Mutating a minibinder against a Bacillus deaminase domain

The target is a CMP/dCMP-type deaminase domain-containing protein from Bacillus.

Target sequence: MGIILVNKKFYLLDPKGVELKKNSIDFRYNIQTTLSSIHNLRKAERKIYNKGNVAVAQFIFNDFIQTLYSHSQIDYLTDPYLHYAKEDNLFASSCAILRKDKIFTTLELSSKDSLLPYDRYVDTEAKLLEQIRFLADTFKPTKGIVNLFTELHPCTSCKNVIDQFEKRYNGNITLNLFHEK

Starting minibinder: MKTNEEIIKEAGKKVNKSIDKRKKKSGGGDDETDKKIQQILDIYYALKTFKHNEKMFQEALKYLDELLK

Predicted structure:
Amino acid sequence: MGIILVNKKFYLLDPKGVELKKNSIDFRYNIQTTLSSIHNLRKAERKIYNKGNVAVAQFIFNDFIQTLYSHSQIDYLTDPYLHYAKEDNLFASSCAILRKDKIFTTLELSSKDSLLPYDRYVDTEAKLLEQIRFLADTFKPTKGIVNLFTELHPCTSCKNVIDQFEKRYNGNITLNLFHEK
Amino acid sequence: MKTNEEIIKEAGKKVNKSIDKRKKKSGGGDDETDKKIQQILDIYYALKTFKHNEKMFQEALKYLDELLK
Repeated sequence: MGIILVNKKFYLLDPKGVELKKNSIDFRYNIQTTLSSIHNLRKAERKIYNKGNVAVAQFIFNDFIQTLYSHSQIDYLTDPYLHYAKEDNLFASSCAILRKDKIFTTLELSSKDSLLPYDRYVDTEAKLLEQIRFLADTFKPTKGIVNLFTELHPCTSCKNVIDQFEKRYNGNITLNLFHEK
Repeated sequence: MKTNEEIIKEAGKKVNKSIDKRKKKSGGGDDETDKKIQQILDIYYALKTFKHNEKMFQEALKYLDELLK
């Protein structure tokens, strides 16, 4: 029997949340510097580092730790940040984007940035958890932890994706959620 | 004998060749091709992350070799 646990807290209340917030700042800076020297970008593309939501996930099992990043407006390998990132750019290499093999059900909800409801499969939390699901299904951990930080308060769709994730692994992978807003 | 760093470099060359070949064969926009490319990249990044964990490194290398077939 699986137990669904969502441990949600304001990021300043836990050193892990503070660490992940710092990682999110570093990720936005890496986007900014990667794109700052590219001559043929539109202004909106160059400034994406200062837009949208960023989330950071740390997946831990046994002696494995992998940190993944997601930006709400970076969805494809062809998006400028990922297209122009050099091969040794570890932030870009660990950026979770939209997956063709997604399995989690998302909801159609409005947001602060869009009054019209839209399918929330594009959310940073959903993209991160789909990538972590692929890794967990591949390496099959018996027990693990996901520490997930998001800048914006997670919506109902994101909470439902979290519930689906924990159920998939019978509660063997605990998720701790930290939010800035 | 090859270090894990040298193995990662050699694997990266195979990954790039495989991705290029798959894109040319499909012409782009094919869901199965995009899915496979993303899985290859995910495992290649995991391989680099596991550089100092020999058990996990060898598991990642095994999965990468299977995906590259």

All structures and binding changes described here were computed, and none was measured in a laboratory.

The first design carried K48→H in the binder's second helix, where lysine had only grazed the target's E87 and S93. The mutation amounted to a predicted downgrade in binding, so the starting sequence remained the working design. Histidine made no lasting contact. Being shorter and mostly uncharged, it probably suited the acidic E87 less well.

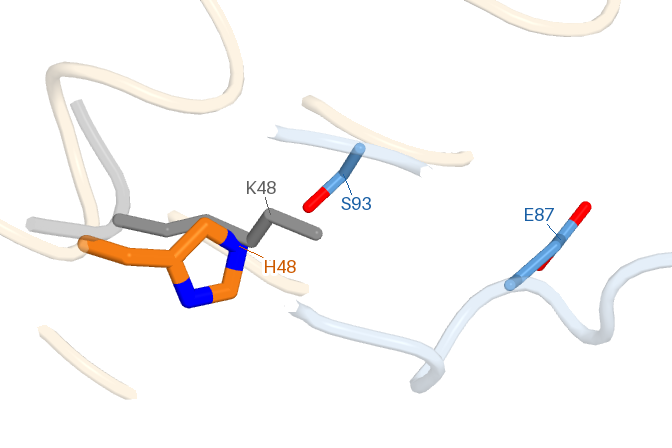
K48→H near the target's E87 and S93, with the old side chain gray, the new one orange and target residues blue. Throughout, dashed lines are the polar contacts of just the one model drawn; some don't hold up in repeat predictions, and the text doesn't count them.

The next design made Q39→M, replacing a glutamine that hydrogen-bonded to the target's D101 and lay against F134. This variant was predicted to bind less well than the working design and was dropped. Methionine still met F134, but its side chain cannot donate a hydrogen bond, which may explain the loss.

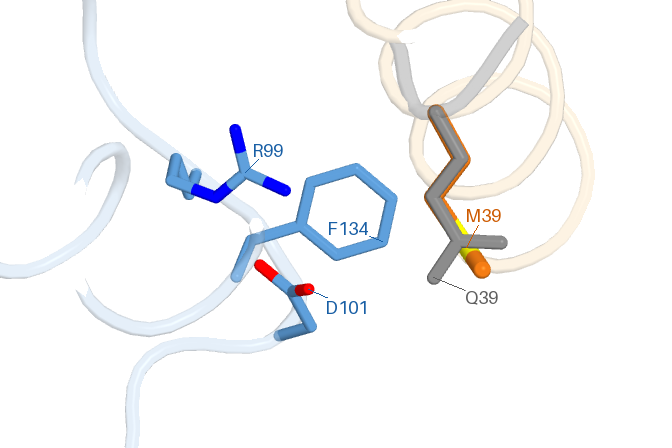
Q39→M with the target's R99, D101 and F134.

K35→L, Y45→F, N53→F and A60→L were tried together. On the target, the lysine had touched D101, the tyrosine Q66, L68, S93 and S94, and the alanine F139; the asparagine had no steady partner. The set was predicted to be very harmful to binding and was discarded. No reliable pose emerged, so the contacts offered no explanation.

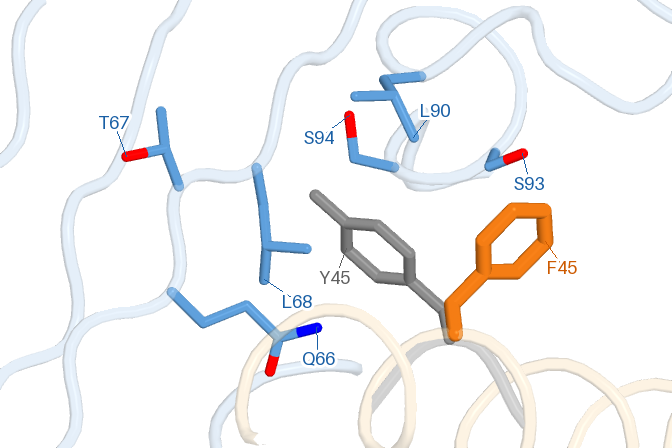
Y45→F, laid onto the earlier design's pose, near the target's Q66, L68, S93 and S94.

K35→I altered only the lysine beside the target's D101. With it, predicted binding was greatly enhanced, and this became the working design. Isoleucine lay against both K100 and D101 of the target, and the binder's D34 gained a salt bridge to K100. Removing a positive charge near K100 probably eased repulsion, while the branched side chain could cover that lysine's hydrocarbon stem.

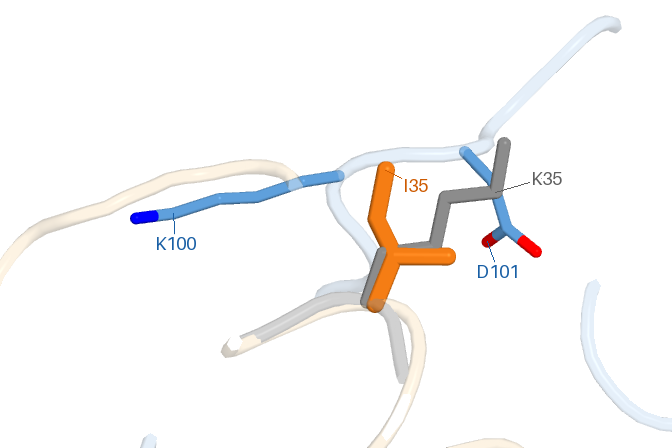
K35→I with the target's K100 and D101.

E59→K reversed a charge in the binder's third helix, where glutamate rested on the target's F139. The prediction suggested no real effect on binding, and the mutation was not kept. Lysine retained the contact and added a hydrogen bond to the F139 backbone, to no evident benefit.

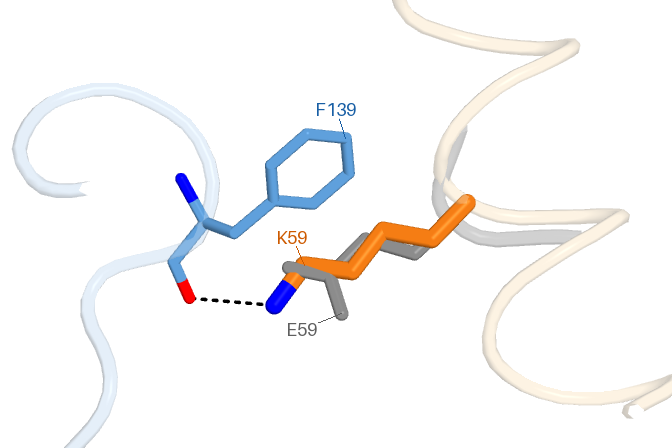
E59→K beside the target's F139.

Y63→E removed a binder tyrosine that touched the target's T138 and F139 and hydrogen-bonded to the T138 backbone. It proved a neutral mutation for predicted binding, and tyrosine stayed. Glutamate kept only the T138 contact, but the binder's I43 now reached T138 too, perhaps compensating.

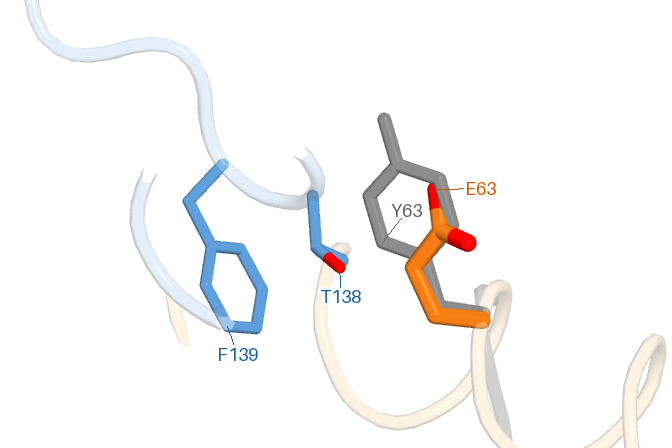
Y63→E with the target's T138 and F139.

Another design combined D34→S, I37→S, Y45→D and E59→S. The old residues had, respectively, paired with the target's K100, brushed L77, covered the patch around Q66 and S93, and met F139. The variant's computed binding fell far below that of the working design, which stood. The serines retained little or no contact, while aspartate hydrogen-bonded to the target's Q66, S93 and S94. Losing the salt bridge and partly burying a charge could both have been costly.

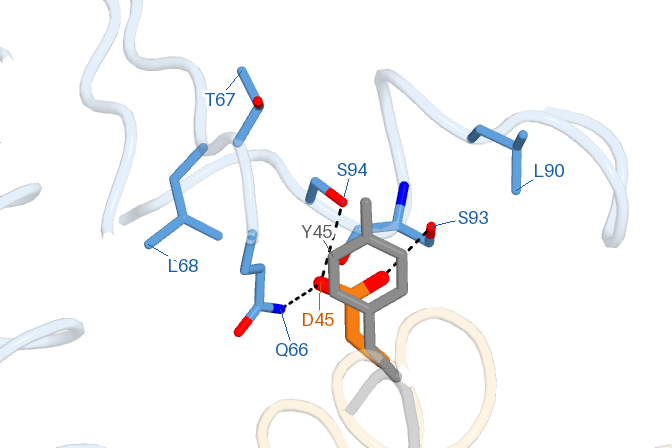
Y45→D among the target's Q66, L68, S93 and S94.

G29→E, Q38→W, F50→I and M56→F came next. On the target, the loop glycine had skimmed K100, the glutamine had touched R99, the phenylalanine F64 and F139, and the methionine F61 and F139. The combination was severely detrimental to predicted binding and was set aside. The binder could not be placed with confidence, leaving the cause unresolved.

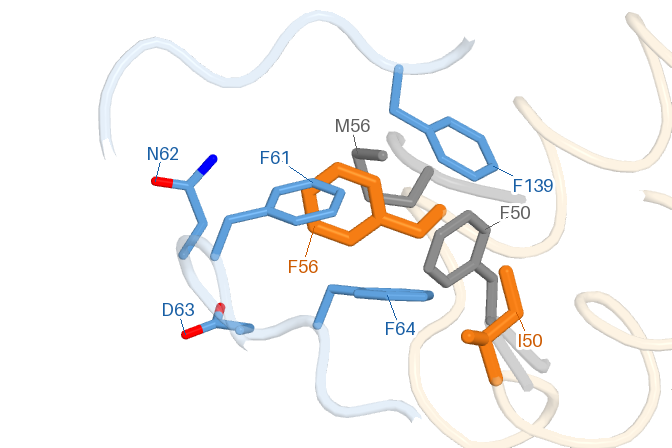
M56→F and F50→I near the target's F61, F64 and F139.

Y45→L shortened the side chain lying across the target's Q66, L68, S93 and S94. In its presence, modelled binding improved, and the mutation joined I35 in the working design. Leucine gave up L68 but kept the other partners, and the binder's T49 gained a hydrogen bond to Q66. Less bulk may have let the helix settle better against this largely polar patch.

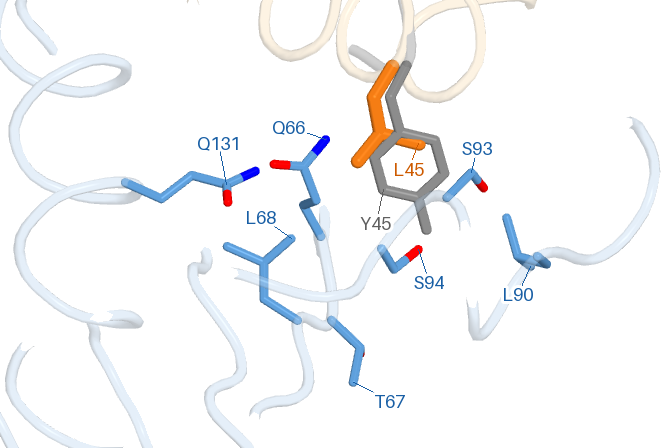
Y45→L with the target's Q66, L68, S93 and S94.

I35→M, Q39→T, L41→K and A60→S changed residues that respectively met the target's K100 and D101, F134, L77, and F139. The prediction indicated that they hurt binding badly, and none was retained. Several nonpolar contacts were altered at once, but without a trustworthy pose no single mutation could be blamed.

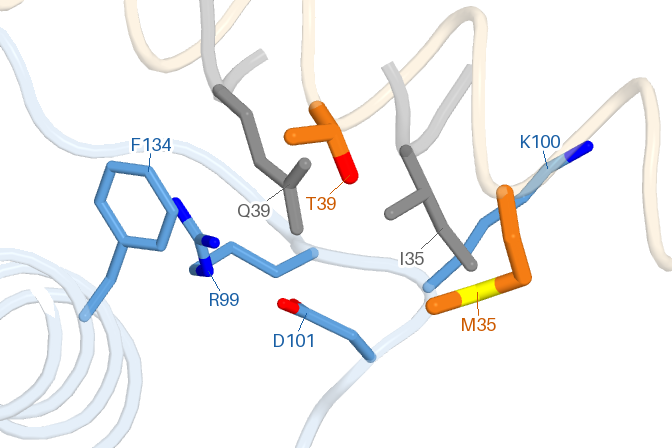
I35→M and Q39→T near the target's K100, D101 and F134.

I43→V, E59→L, A60→F and Y63→I all replaced residues touching the target's F139; I43 also met F134, and Y63 bonded to T138. Together they were a major downgrade in predicted binding and were abandoned. Valine reached only F134, phenylalanine found no stable partner, and the new leucine and isoleucine made only glancing contacts. The binder's A46 lost F139 as well, suggesting that the fit around this ring had come apart despite the hydrophobic replacements.

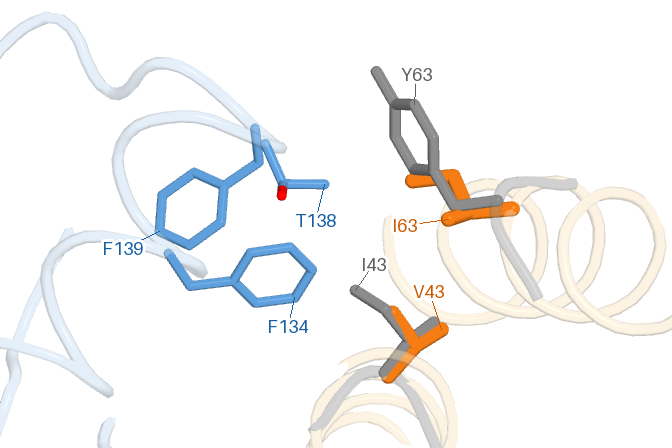
I43→V and Y63→I with the target's F134, T138 and F139.

E59→K was then tried in the background containing L45, again replacing the glutamate against the target's F139. The variant was predicted to perform on par with the working design, which was left unchanged. Lysine touched F139, this time without the backbone hydrogen bond. Either side chain could presumably lay its stem against the ring, whatever its charge.

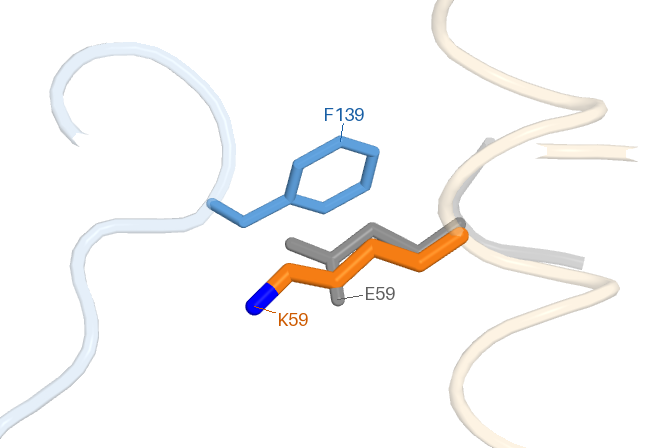
E59→K next to the target's F139.

L45→F put a ring back where leucine met the target's Q66, S93 and S94. For modelled binding this was harmful, and leucine was kept. Phenylalanine regained the target's L68, and the binder's Q38 reached I97, so lost contacts did not explain the result. As with tyrosine, the ring may have been too bulky.

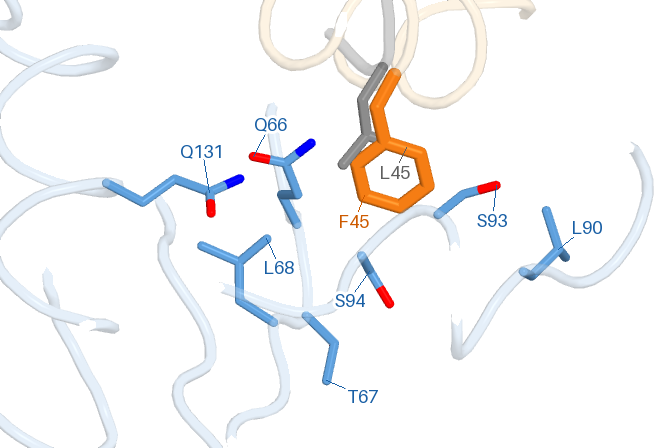
L45→F among the target's Q66, L68, S93 and S94.

D34→N, L45→W, A46→V and E59→M were combined. The aspartate had paired with the target's K100, the leucine had lain by Q66, S93 and S94, and the other two had touched F139. With these mutations, predicted binding was sharply diminished, and the working design stood. Tryptophan reached the target's F59 and L68 and hydrogen-bonded to S94, while valine and methionine held F139. However, the salt bridge at position 34 and the bond from the binder's T49 to Q66 disappeared, losses that may have outweighed the added surface.

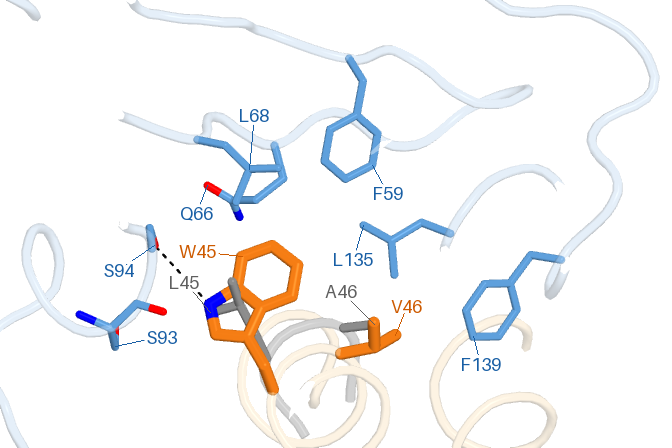
L45→W and A46→V near the target's F59, Q66, S94 and F139.

Q39→L, D42→Q, L45→P and F50→N followed. D42 had formed a salt bridge with the target's R99 and a hydrogen bond with Q131. Q39 had touched F134, L45 the Q66 patch, and F50 the target's F61, F64 and F139. The computed result pointed to much weaker binding, and the set was rejected. No dependable pose was found, although neutralizing D42 and placing proline within a helix were both plausible causes.

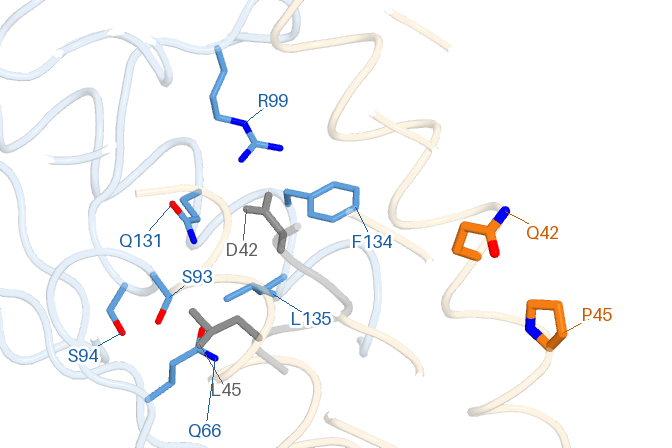
D42→Q and L45→P, laid onto the earlier design's pose, near the target's Q66, R99 and Q131.

L45→G, A46→S, T49→A and F50→S altered one face of the second helix. On the target, leucine had met Q66, S93 and S94, alanine F139, and phenylalanine F61, F64 and F139, while threonine had bonded to Q66. The combination was a predicted upgrade in binding and became the working design. Glycine hardly touched the target, but S46 took over the hydrogen bond to Q66 and kept F139, A49 lay against Q66, and S50 met F64. Elsewhere, the binder's Y44 replaced its N16 in bonding to the target's E87, Q38 reached I97, and I43 reached T138. An overall reduction in bulk may have allowed a closer fit, though no one mutation could be credited.

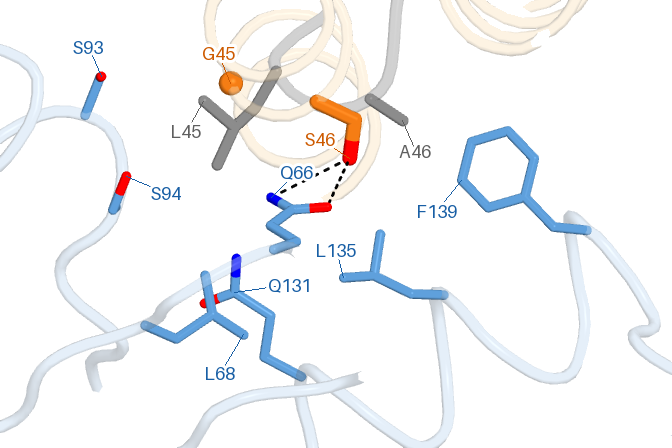
L45→G and A46→S with the target's Q66, S93 and F139.

I43→V, S50→E, A60→L and Y63→L were introduced together. S50 had touched the target's F64 and the others F139, with I43 and Y63 also meeting T138. This variant was expected to bind far worse than the working design and was not pursued. Glutamate kept F64, but valine held only F134, neither leucine engaged the target, and the binder's S46 lost F139. New contacts elsewhere apparently could not offset the disruption around that ring.

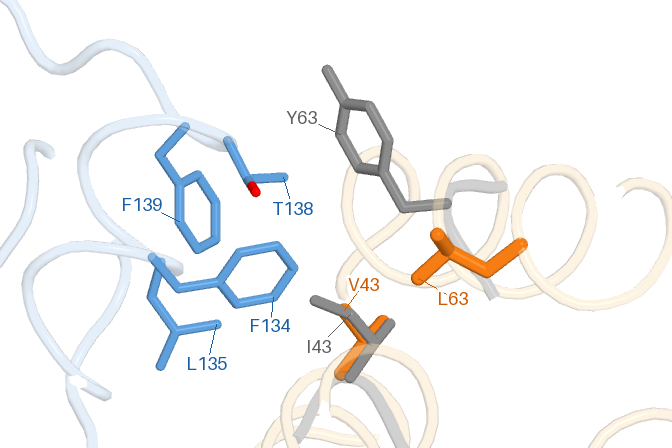
I43→V and Y63→L near the target's F134, T138 and F139.

I35→H, Q39→R, G45→L and Y63→N replaced residues that respectively met the target's K100 and D101, touched F134, skirted Q66 and S93, and bonded to T138. The set was strongly unfavorable for predicted binding and was dropped. No credible pose resulted, so repulsion between the arginine and the target's R99 or K100 remained only a conjecture.

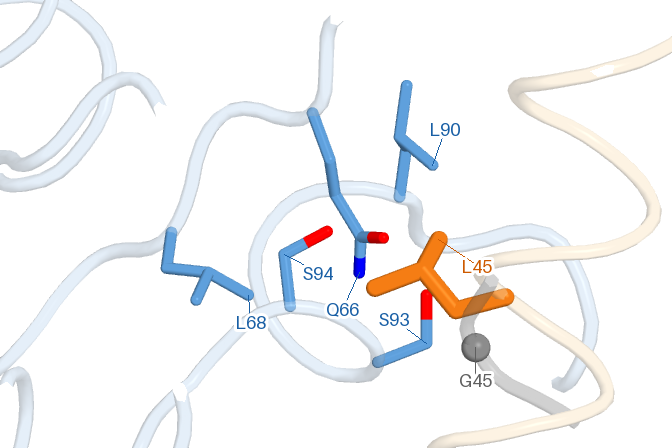
G45→L with the target's Q66, L68, S93 and S94.

The best design overall carried K35→I, Y45→G, A46→S, T49→A and F50→S. It had a confidently modelled interface and was predicted to bind far better than the start.

Final minibinder: MKTNEEIIKEAGKKVNKSIDKRKKKSGGGDDETDIKIQQILDIYGSLKASKHNEKMFQEALKYLDELLK

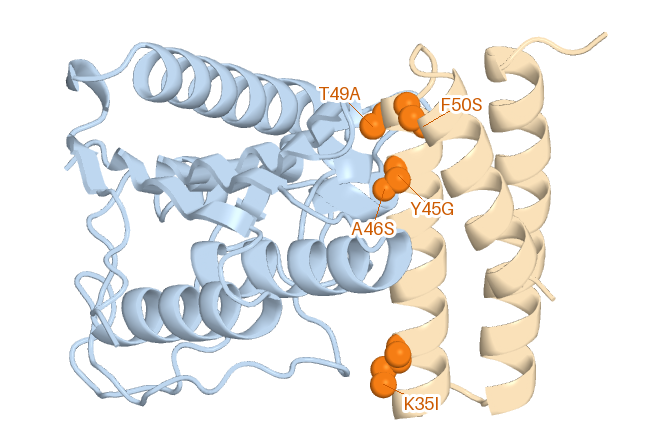
The final complex, with the target pale blue, the binder pale orange and side chains that differ from the start as orange spheres.

Against this target, the predictions favored acidic residues at binder positions 31, 34 and 42, facing the target's K100 and R99, with isoleucine rather than lysine at 35. Glutamine was preferred to methionine at 39, and lysine to histidine at 48. The target's aromatic surface of F61, F64, F134 and F139 was covered chiefly by the binder's I43, M56 and A60, whereas position 59 tolerated either charge and 63 accepted glutamate. Around the target's Q66, the predictions favored small side chains at 45, 46, 49 and 50, tested as a group, with a hydrogen-bonding partner for Q66 among them. They argued against aromatic bulk at 45 and, less certainly because the mutations came in combinations, against removing the salt bridges, shortening I43 or enlarging A60.